# Binder positions at a mixed-charge helix and loop surface of a TACK-group nucleotidyl transferase domain protein

## The surface and the starting design

The target is a polymerase nucleotidyl transferase domain-containing protein from the TACK group, and the site on it poses an awkward chemical problem. A narrow strip of small and aliphatic side chains runs along a helix, hemmed in by charged residues of both signs. Beside it lies a loop that exposes backbone polar groups as well as side chains. A binder has to cover the greasy strip without burying a charge that lacks a partner, and it has to satisfy the polar rim as well. Structures and binding changes alike are computed: a structure prediction model scores the interface of each variant, and nothing here is measured.

Target sequence: MKHGKRALEHLGNYREVSKRVKKMVRESWKDAEVYVFGSVVEGRVTAGSDIDILVVADGVTREDAIKMRARVAKDTDAPIELHVASRKEYENWYRRFAGRLEEVP

Starting minibinder sequence (78 residues): QSGVMYFFVRNVDAPPGEAKFTVRRDNGTVYRVRVFVIPNEDSGTSDVLIVIRNVDEDDEDDREYVRELADDIVESLQ

Structure prediction before any mutation:
Amino acid sequence: MKHGKRALEHLGNYREVSKRVKKMVRESWKDAEVYVFGSVVEGRVTAGSDIDILVVADGVTREDAIKMRARVAKDTDAPIELHVASRKEYENWYRRFAGRLEEVP
Amino acid sequence: QSGVMYFFVRNVDAPPGEAKFTVRRDNGTVYRVRVFVIPNEDSGTSDVLIVIRNVDEDDEDDREYVRELADDIVESLQ
Repeated sequence: MKHGKRALEHLGNYREVSKRVKKMVRESWKDAEVYVFGSVVEGRVTAGSDIDILVVADGVTREDAIKMRARVAKDTDAPIELHVASRKEYENWYRRFAGRLEEVP
Repeated sequence: QSGVMYFFVRNVDAPPGEAKFTVRRDNGTVYRVRVFVIPNEDSGTSDVLIVIRNVDEDDEDDREYVRELADDIVESLQ
């Protein structure tokens, strides 16, 4: 079924997917840093895998993060898990425990 | 099946939030569901976006089940 192929294609094209997400995020949060981590970066992709994308930006409220996650989900069929963190949360948690973080150019 | 269906409902009486869960049918199909309850700044209501994955879009039974699931989710939020 071509829909199953589409999901696998997005997982294989995670760098292009993440670049599109970064562009969208930067429209709202101009200085945001964006990383990819998790199974796609570590080469452990399965049929149920997500693309874990971390957005580092300060001053983002819970409601703003919900709006951005919804916007991303509406824009692409890619199975994205969008994480939004402050600089402090990034330094104190993600850098230490998320495994390999691949910065999106 | 790896298809995706989207349901968008405006002006729902529900607080902002989000959820992620799976739903298993008796036939063994497992859907992955994301729910976004998005605040309207101009009102006390929200807009709800439901994304359901692993839907066979070419199967009428599958589409109908997922549509009813989405309706049930929206009703449960109110």

On the target, the strip consists of Ile66, Ala70 and Ala73. Around it stand Arg62, Glu63, Lys67, Arg69 and Lys74 on the helices, Asp50 and Glu81 nearby, and the loop from Thr76 to Pro79. The starting binder lays mostly strands across this surface. Its Phe36 and Ile38 cover the strip, its Lys20 and Arg34 pair with target acids, and its Arg53 reaches the loop.

## The Glu63 and Ile66 edge of the helix

The first design carries P16L. Residue 16 sits in a binder loop, where the proline rests against target Glu63 and touches little else. The mutation keeps the position nonpolar but replaces a compact ring with a longer, more flexible side chain. Predicted binding is greatly improved, and P16L is carried forward into the incumbent. Leu16 still lies against Glu63 and now also covers Ile66, which binder residues Glu18 and Ile38 newly touch as well. Some contacts disappear in exchange, including those of binder Pro39 with Glu63 and Lys67. The likely reason for the gain is the extra hydrophobic contact with Ile66.

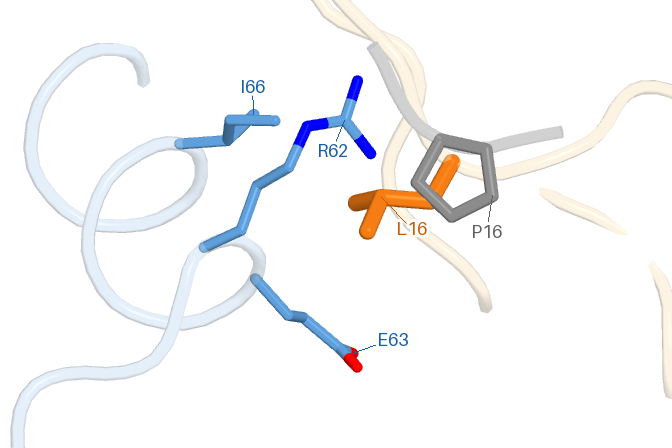
Close-up of P16L with target residues Arg62, Glu63 and Ile66; the old side chain is gray, the new one orange and the target blue. The close-ups each come from a single predicted structure, whose polar contacts are dashed; the text goes by what most predictions agree on, which may be fewer bonds.

## The N-terminal segment of the target and the 77–79 loop

The next design combines A19S/E57L. Binder residue 19 is on a strand and has no steady contact with the target. Residue 57 is in a loop near the target's N-terminal segment, where the glutamate forms a salt bridge with target Arg6. The pair outperforms the incumbent in silico and replaces it. Ser19 remains without a contact, while Leu57 gives up the salt bridge and lies against target His3. Hydrophobic contact may compensate for the lost ion pair, but the two mutations arrive together and neither can be given the credit.

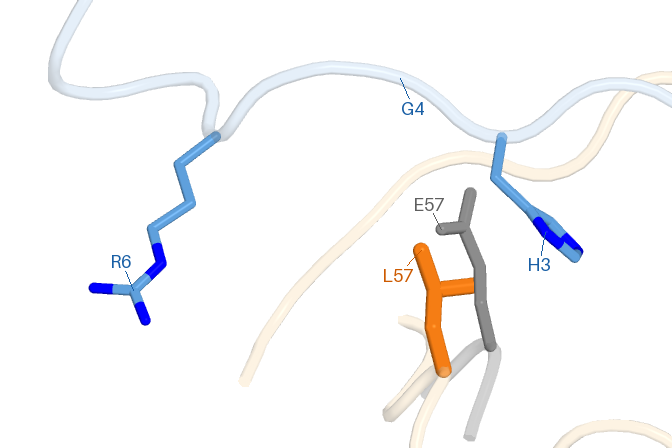
Close-up of E57L with target residues His3, Gly4 and Arg6.

S2A/R53E changes two separate places. Binder Ser2, in the N-terminal loop, only grazes target Arg6. Arg53, on a strand, hydrogen-bonds to the backbone of target Asp77 and Ala78 and lies against Pro79. The double mutant is predicted to be severely damaging, and the incumbent stays. The model no longer places the binder with confidence, so there are no new contacts to interpret. Bringing a glutamate close to Asp77 would set two negative charges near each other, a plausible cause, though this design cannot separate it from the loss of Ser2.

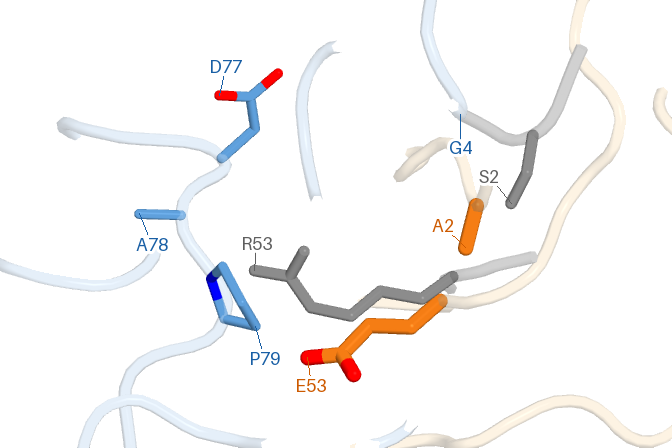
Close-up of R53E and S2A with target residues Gly4, Asp77, Ala78 and Pro79.

L57I returns to the loop position, where the incumbent's leucine lies against target His3. The mutation only moves the branch point of a side chain of the same size and polarity. Predicted binding is essentially unchanged, and the mutation is not kept. Ile57 has no steady contact with the target, which suggests that the touch on His3 contributes little to the score.

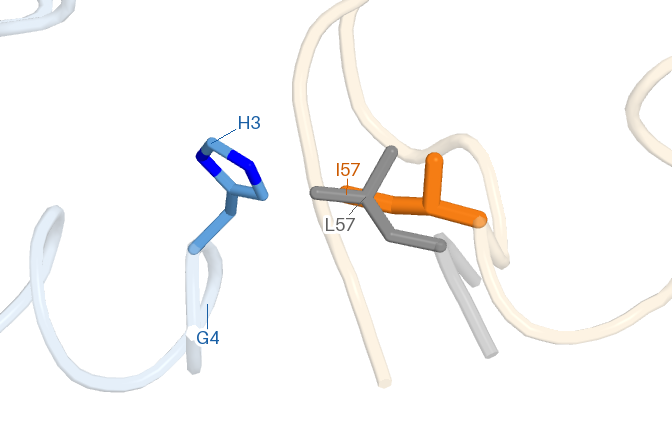
Close-up of L57I with target residues His3 and Gly4.

## The central strand over Ile66 and Lys67

I38L tests the middle of the hydrophobic strip. Binder Ile38 sits on the third strand and packs against target Ile66 and the aliphatic part of Lys67. Leucine has the same number of carbons and is just as nonpolar. The design nevertheless ranks lower than the incumbent, which is retained. Leu38 touches the same two target residues, so the contacts do not explain the loss; a sensitivity to side-chain shape is possible, but no more than that.

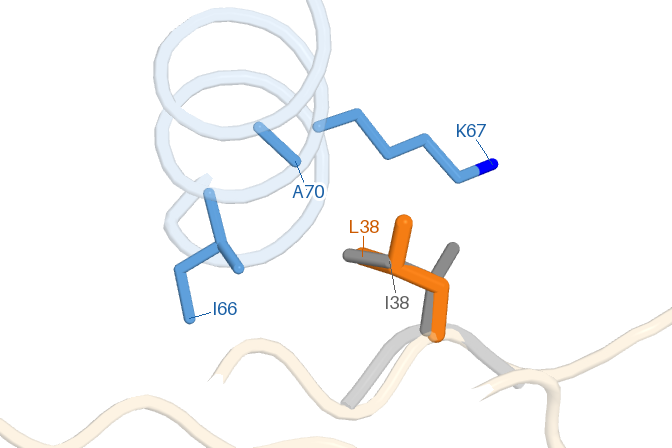
Close-up of I38L with target residues Ile66, Lys67 and Ala70.

F8Y/I38A trims the same position much further and also adds a hydroxyl to Phe8, a first-strand residue with no steady target contact in the incumbent. By the score the design is far inferior, and it is set aside. Confidence in the binding pose is lost, leaving no reliable new contacts. Shrinking Ile38 to alanine removes most of a hydrophobic side chain from above Ile66, which may weaken the interface, but the share due to F8Y is unknown.

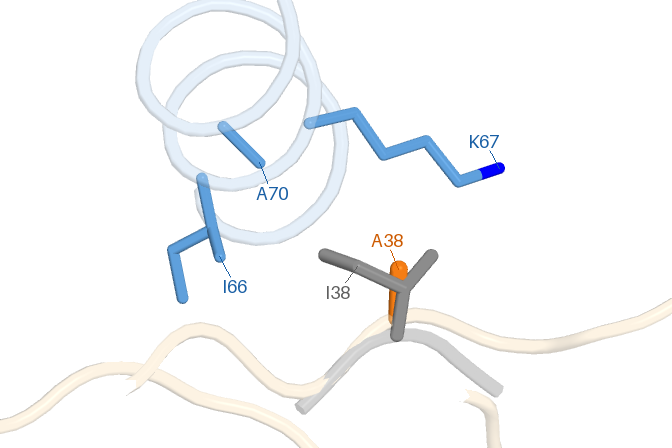
Close-up of I38A, with the variant laid onto the earlier design's pose, and target residues Ile66, Lys67 and Ala70.

## The Asp77 corner and the neighboring strand

Y6K acts on the first strand of the binder. Tyr6 lies against target Lys2, hydrogen-bonds to the backbone of Thr76 and forms another hydrogen bond with Asp77. Lysine trades the aromatic ring for a flexible chain with a positive charge. Predicted binding is improved, and Y6K joins the incumbent. Lys6 makes a salt bridge with Asp77 and hydrogen-bonds to the backbone of Ala73, Lys74 and Thr76, although binder Arg32 loses its salt bridge with Asp50. A positive charge facing Asp77 is the simplest explanation for the gain.

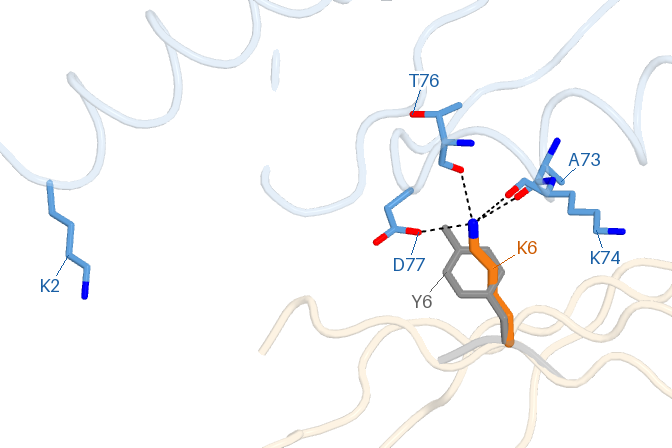
Close-up of Y6K with target residues Lys2, Ala73, Lys74, Thr76 and Asp77.

V51E introduces a negative charge on the fourth strand, where binder Val51 makes only marginal contact with target Ala73. The design underperforms the incumbent in silico and is not adopted. Glu51 has the same marginal contact and finds no partner. Elsewhere, Lys6 loses its hydrogen bond to the backbone of Lys74, and Arg34 exchanges its salt bridge with Glu81 for a hydrogen bond to the backbone of Ile80. An unpaired charge next to a small nonpolar residue is a likely cost.

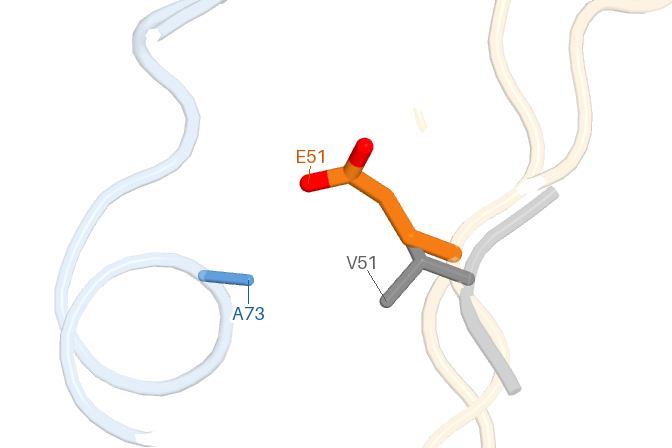
Close-up of V51E with target residue Ala73.

S76G lies on the binder's helix, near its C-terminus, where the serine has no steady contact with the target. The mutation removes a small polar side chain. It is predicted to be tolerated, with no real change in rank, and the incumbent stands. Gly76 also makes no steady contact, in keeping with a position outside the interface.

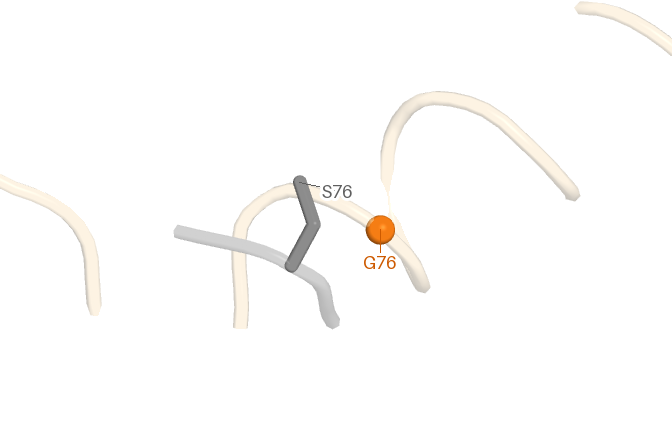
Close-up of S76G, where no target residue is close enough to be drawn.

L49M/R53K alters two fourth-strand residues. Leu49 packs on target Ala73 and Lys74, and Arg53 holds the backbone of Asp77 and Ala78 while resting on Pro79. Both replacements are conservative: one nonpolar chain for another, one positive charge for another. Predicted binding is reduced, and the incumbent remains. Met49 covers Ala70 in addition to its earlier partners, yet Lys53 makes only slight contact with the loop and loses the backbone hydrogen bonds. That loss is the more likely cause, though the pairing leaves it unproven.

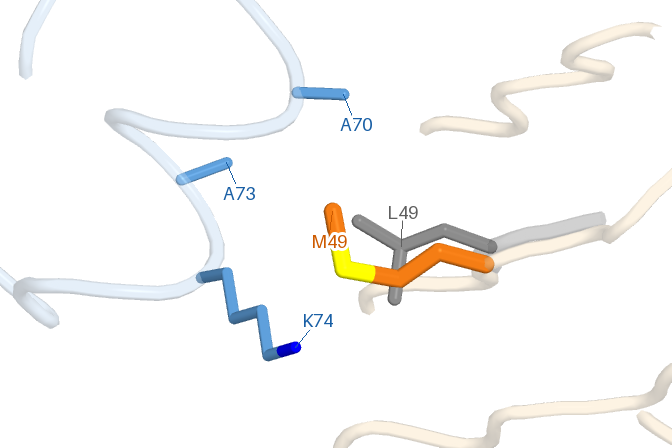
Close-up of L49M with target residues Ala70, Ala73 and Lys74.

R53E is now made alone, in an incumbent that contains Lys6. It replaces the positive side chain that reaches Asp77, Ala78 and Pro79 with a negative one. The design is inferior by the score and is dropped. Glu53 has no steady contact with the target, and Arg34 again gives up Glu81 for the backbone of Ile80, while Arg32 gains a salt bridge with Asp50. Loss of the arginine's hydrogen bonds to the loop probably outweighs that gain.

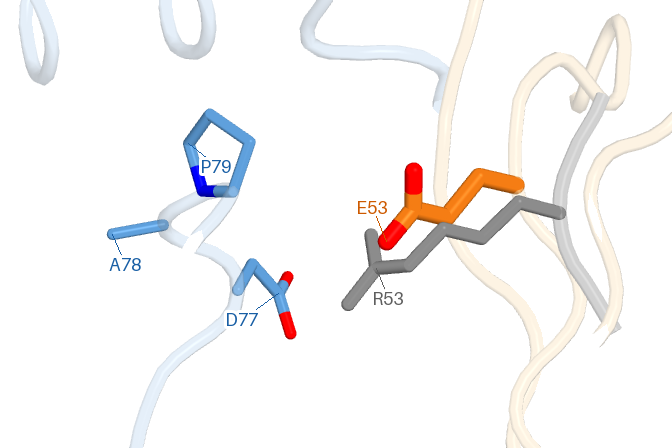
Close-up of R53E with target residues Asp77, Ala78 and Pro79.

## The alanine strip and the loop beside it

F36D replaces the aromatic residue at the center of the binder's third strand. Phe36 packs across target Arg69, Ala70 and Ala73. Aspartate is smaller and charged. The mutation is predicted to be highly damaging, and the incumbent is kept. No confident placement of the binder survives. A likely reason is that a charged side chain cannot replace the broad nonpolar cover Phe36 gives the two alanines.

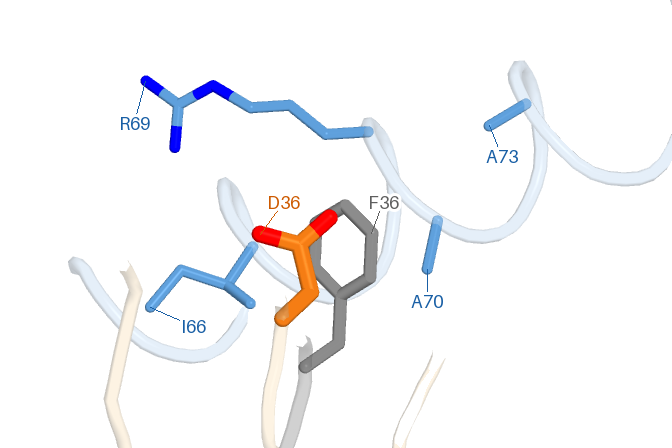
Close-up of F36D with target residues Ile66, Arg69, Ala70 and Ala73.

R53V asks what happens when position 53 loses its charge altogether. The arginine's partners are as before: the backbone of Asp77 and Ala78, and the side chain of Pro79. This variant, too, ranks lower than the incumbent and is left behind. Val53 makes no steady contact, and binder Lys20 loses its salt bridge with Asp50. A short nonpolar side chain cannot form the arginine's hydrogen bonds, which fits the result.

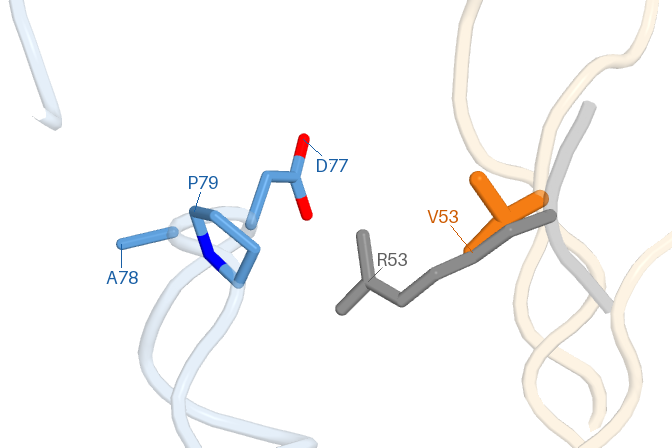
Close-up of R53V with target residues Asp77, Ala78 and Pro79.

## The outer positions

S2Q lengthens the side chain at binder position 2, where serine only brushes target Arg6, while keeping it polar and uncharged. Predicted binding is unchanged, and the mutation is not carried forward. Gln2 grazes Ala47 instead, one marginal contact in place of another.

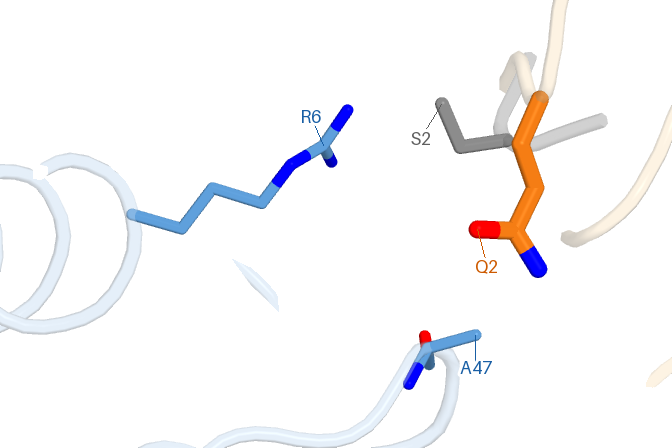
Close-up of S2Q with target residues Arg6 and Ala47.

G3A/L16V/R53K combines three mutations. Gly3 has no steady target contact, Leu16 covers Glu63 and Ile66, and Arg53 holds the loop. The triple mutant ranks far lower, and the incumbent stays. Ala3 gains nothing, Val16 keeps Glu63 but loses Ile66, and Lys53 only skims Ala78 and Pro79. Shorter reach at position 16 and lost hydrogen bonds at position 53 may both contribute, but their shares cannot be separated.

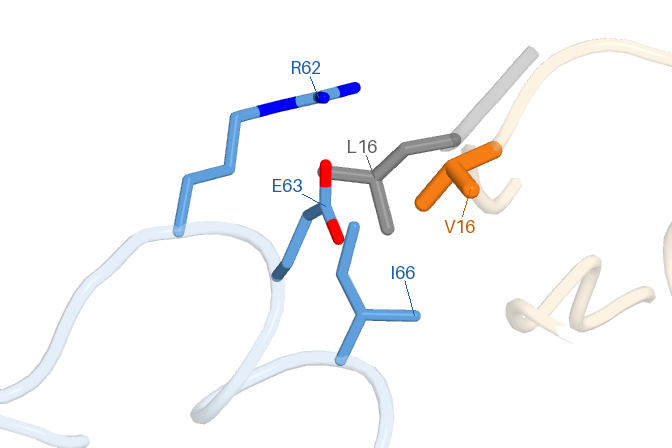
Close-up of L16V with target residues Arg62, Glu63 and Ile66.

R10H/E18D/D72R touches three regions. Arg10, on the first strand, and Asp72, on the helix, have no steady target contact. Glu18, on the second strand, packs on Ile66 and Arg69 and forms a salt bridge with Arg69. The combination is predicted to be advantageous and becomes the incumbent. Asp18 preserves the salt bridge and the contact with Ile66 but no longer packs on Arg69, while His10 and Arg72 remain without steady contacts. The contacts do not explain the improvement, and no single mutation can be credited.

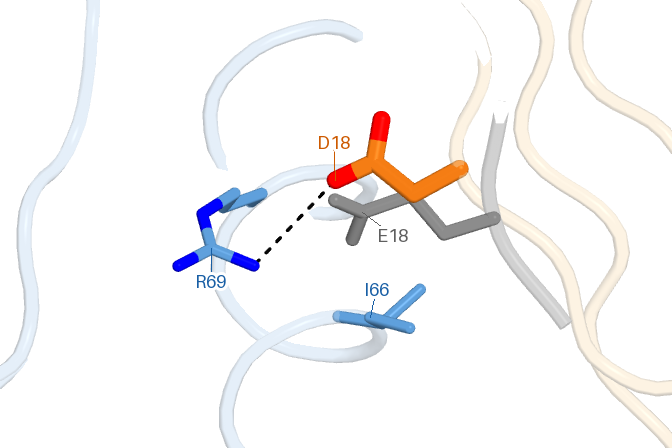
Close-up of E18D with target residues Ile66 and Arg69.

## The best design and what the target wants

The best design carries P16L, A19S, E57L, Y6K, R10H, E18D and D72R, and its predicted binding is far superior to that of the starting binder.

Best minibinder sequence: QSGVMKFFVHNVDAPLGDSKFTVRRDNGTVYRVRVFVIPNEDSGTSDVLIVIRNVDLDDEDDREYVRELADRIVESLQ

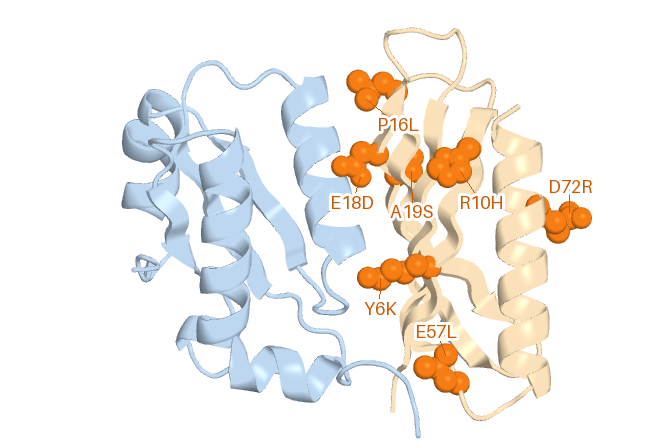
The whole final complex, with the target pale blue, the binder pale orange and the side chains that differ from the start shown as orange spheres.

The predictions favor a nonpolar center with charged and hydrogen-bonding residues around it. Over Ile66, Ala70 and Ala73, position 36 calls for a large nonpolar side chain such as phenylalanine; aspartate there is heavily penalized. Position 38 favors isoleucine over leucine, and alanine is a doubtful choice, having been tried only alongside F8Y. Leucine at position 16 extends the cover to Ile66, whereas proline reaches less of it and valine appears only in a poor triple mutant. Leucine also serves at position 49, with methionine untested on its own.

At the loop, lysine at position 6 suits Asp77 better than tyrosine does. Arginine at position 53 is the choice to protect: glutamate and valine each reduce predicted binding on their own, and lysine appears only in weaker combinations. All three lose the hydrogen bonds to the loop backbone, so positive charge alone does not seem to be enough.

An acid at position 18 can pair with Arg69, although the preference for aspartate over glutamate is unproven. Lys20 and Arg34 pair with target acids in the best design and are sensible to keep, but neither is tested by mutation. Glu41 ends up near Glu63, a possible clash of like charges that also remains untested.

The periphery is more forgiving. Leucine and isoleucine score alike at position 57, as do serine and glutamine at position 2, and serine and glycine at position 76. What to avoid is an unpaired charge along the nonpolar strip, as at positions 36 and 51, and any replacement at position 53 that releases the loop.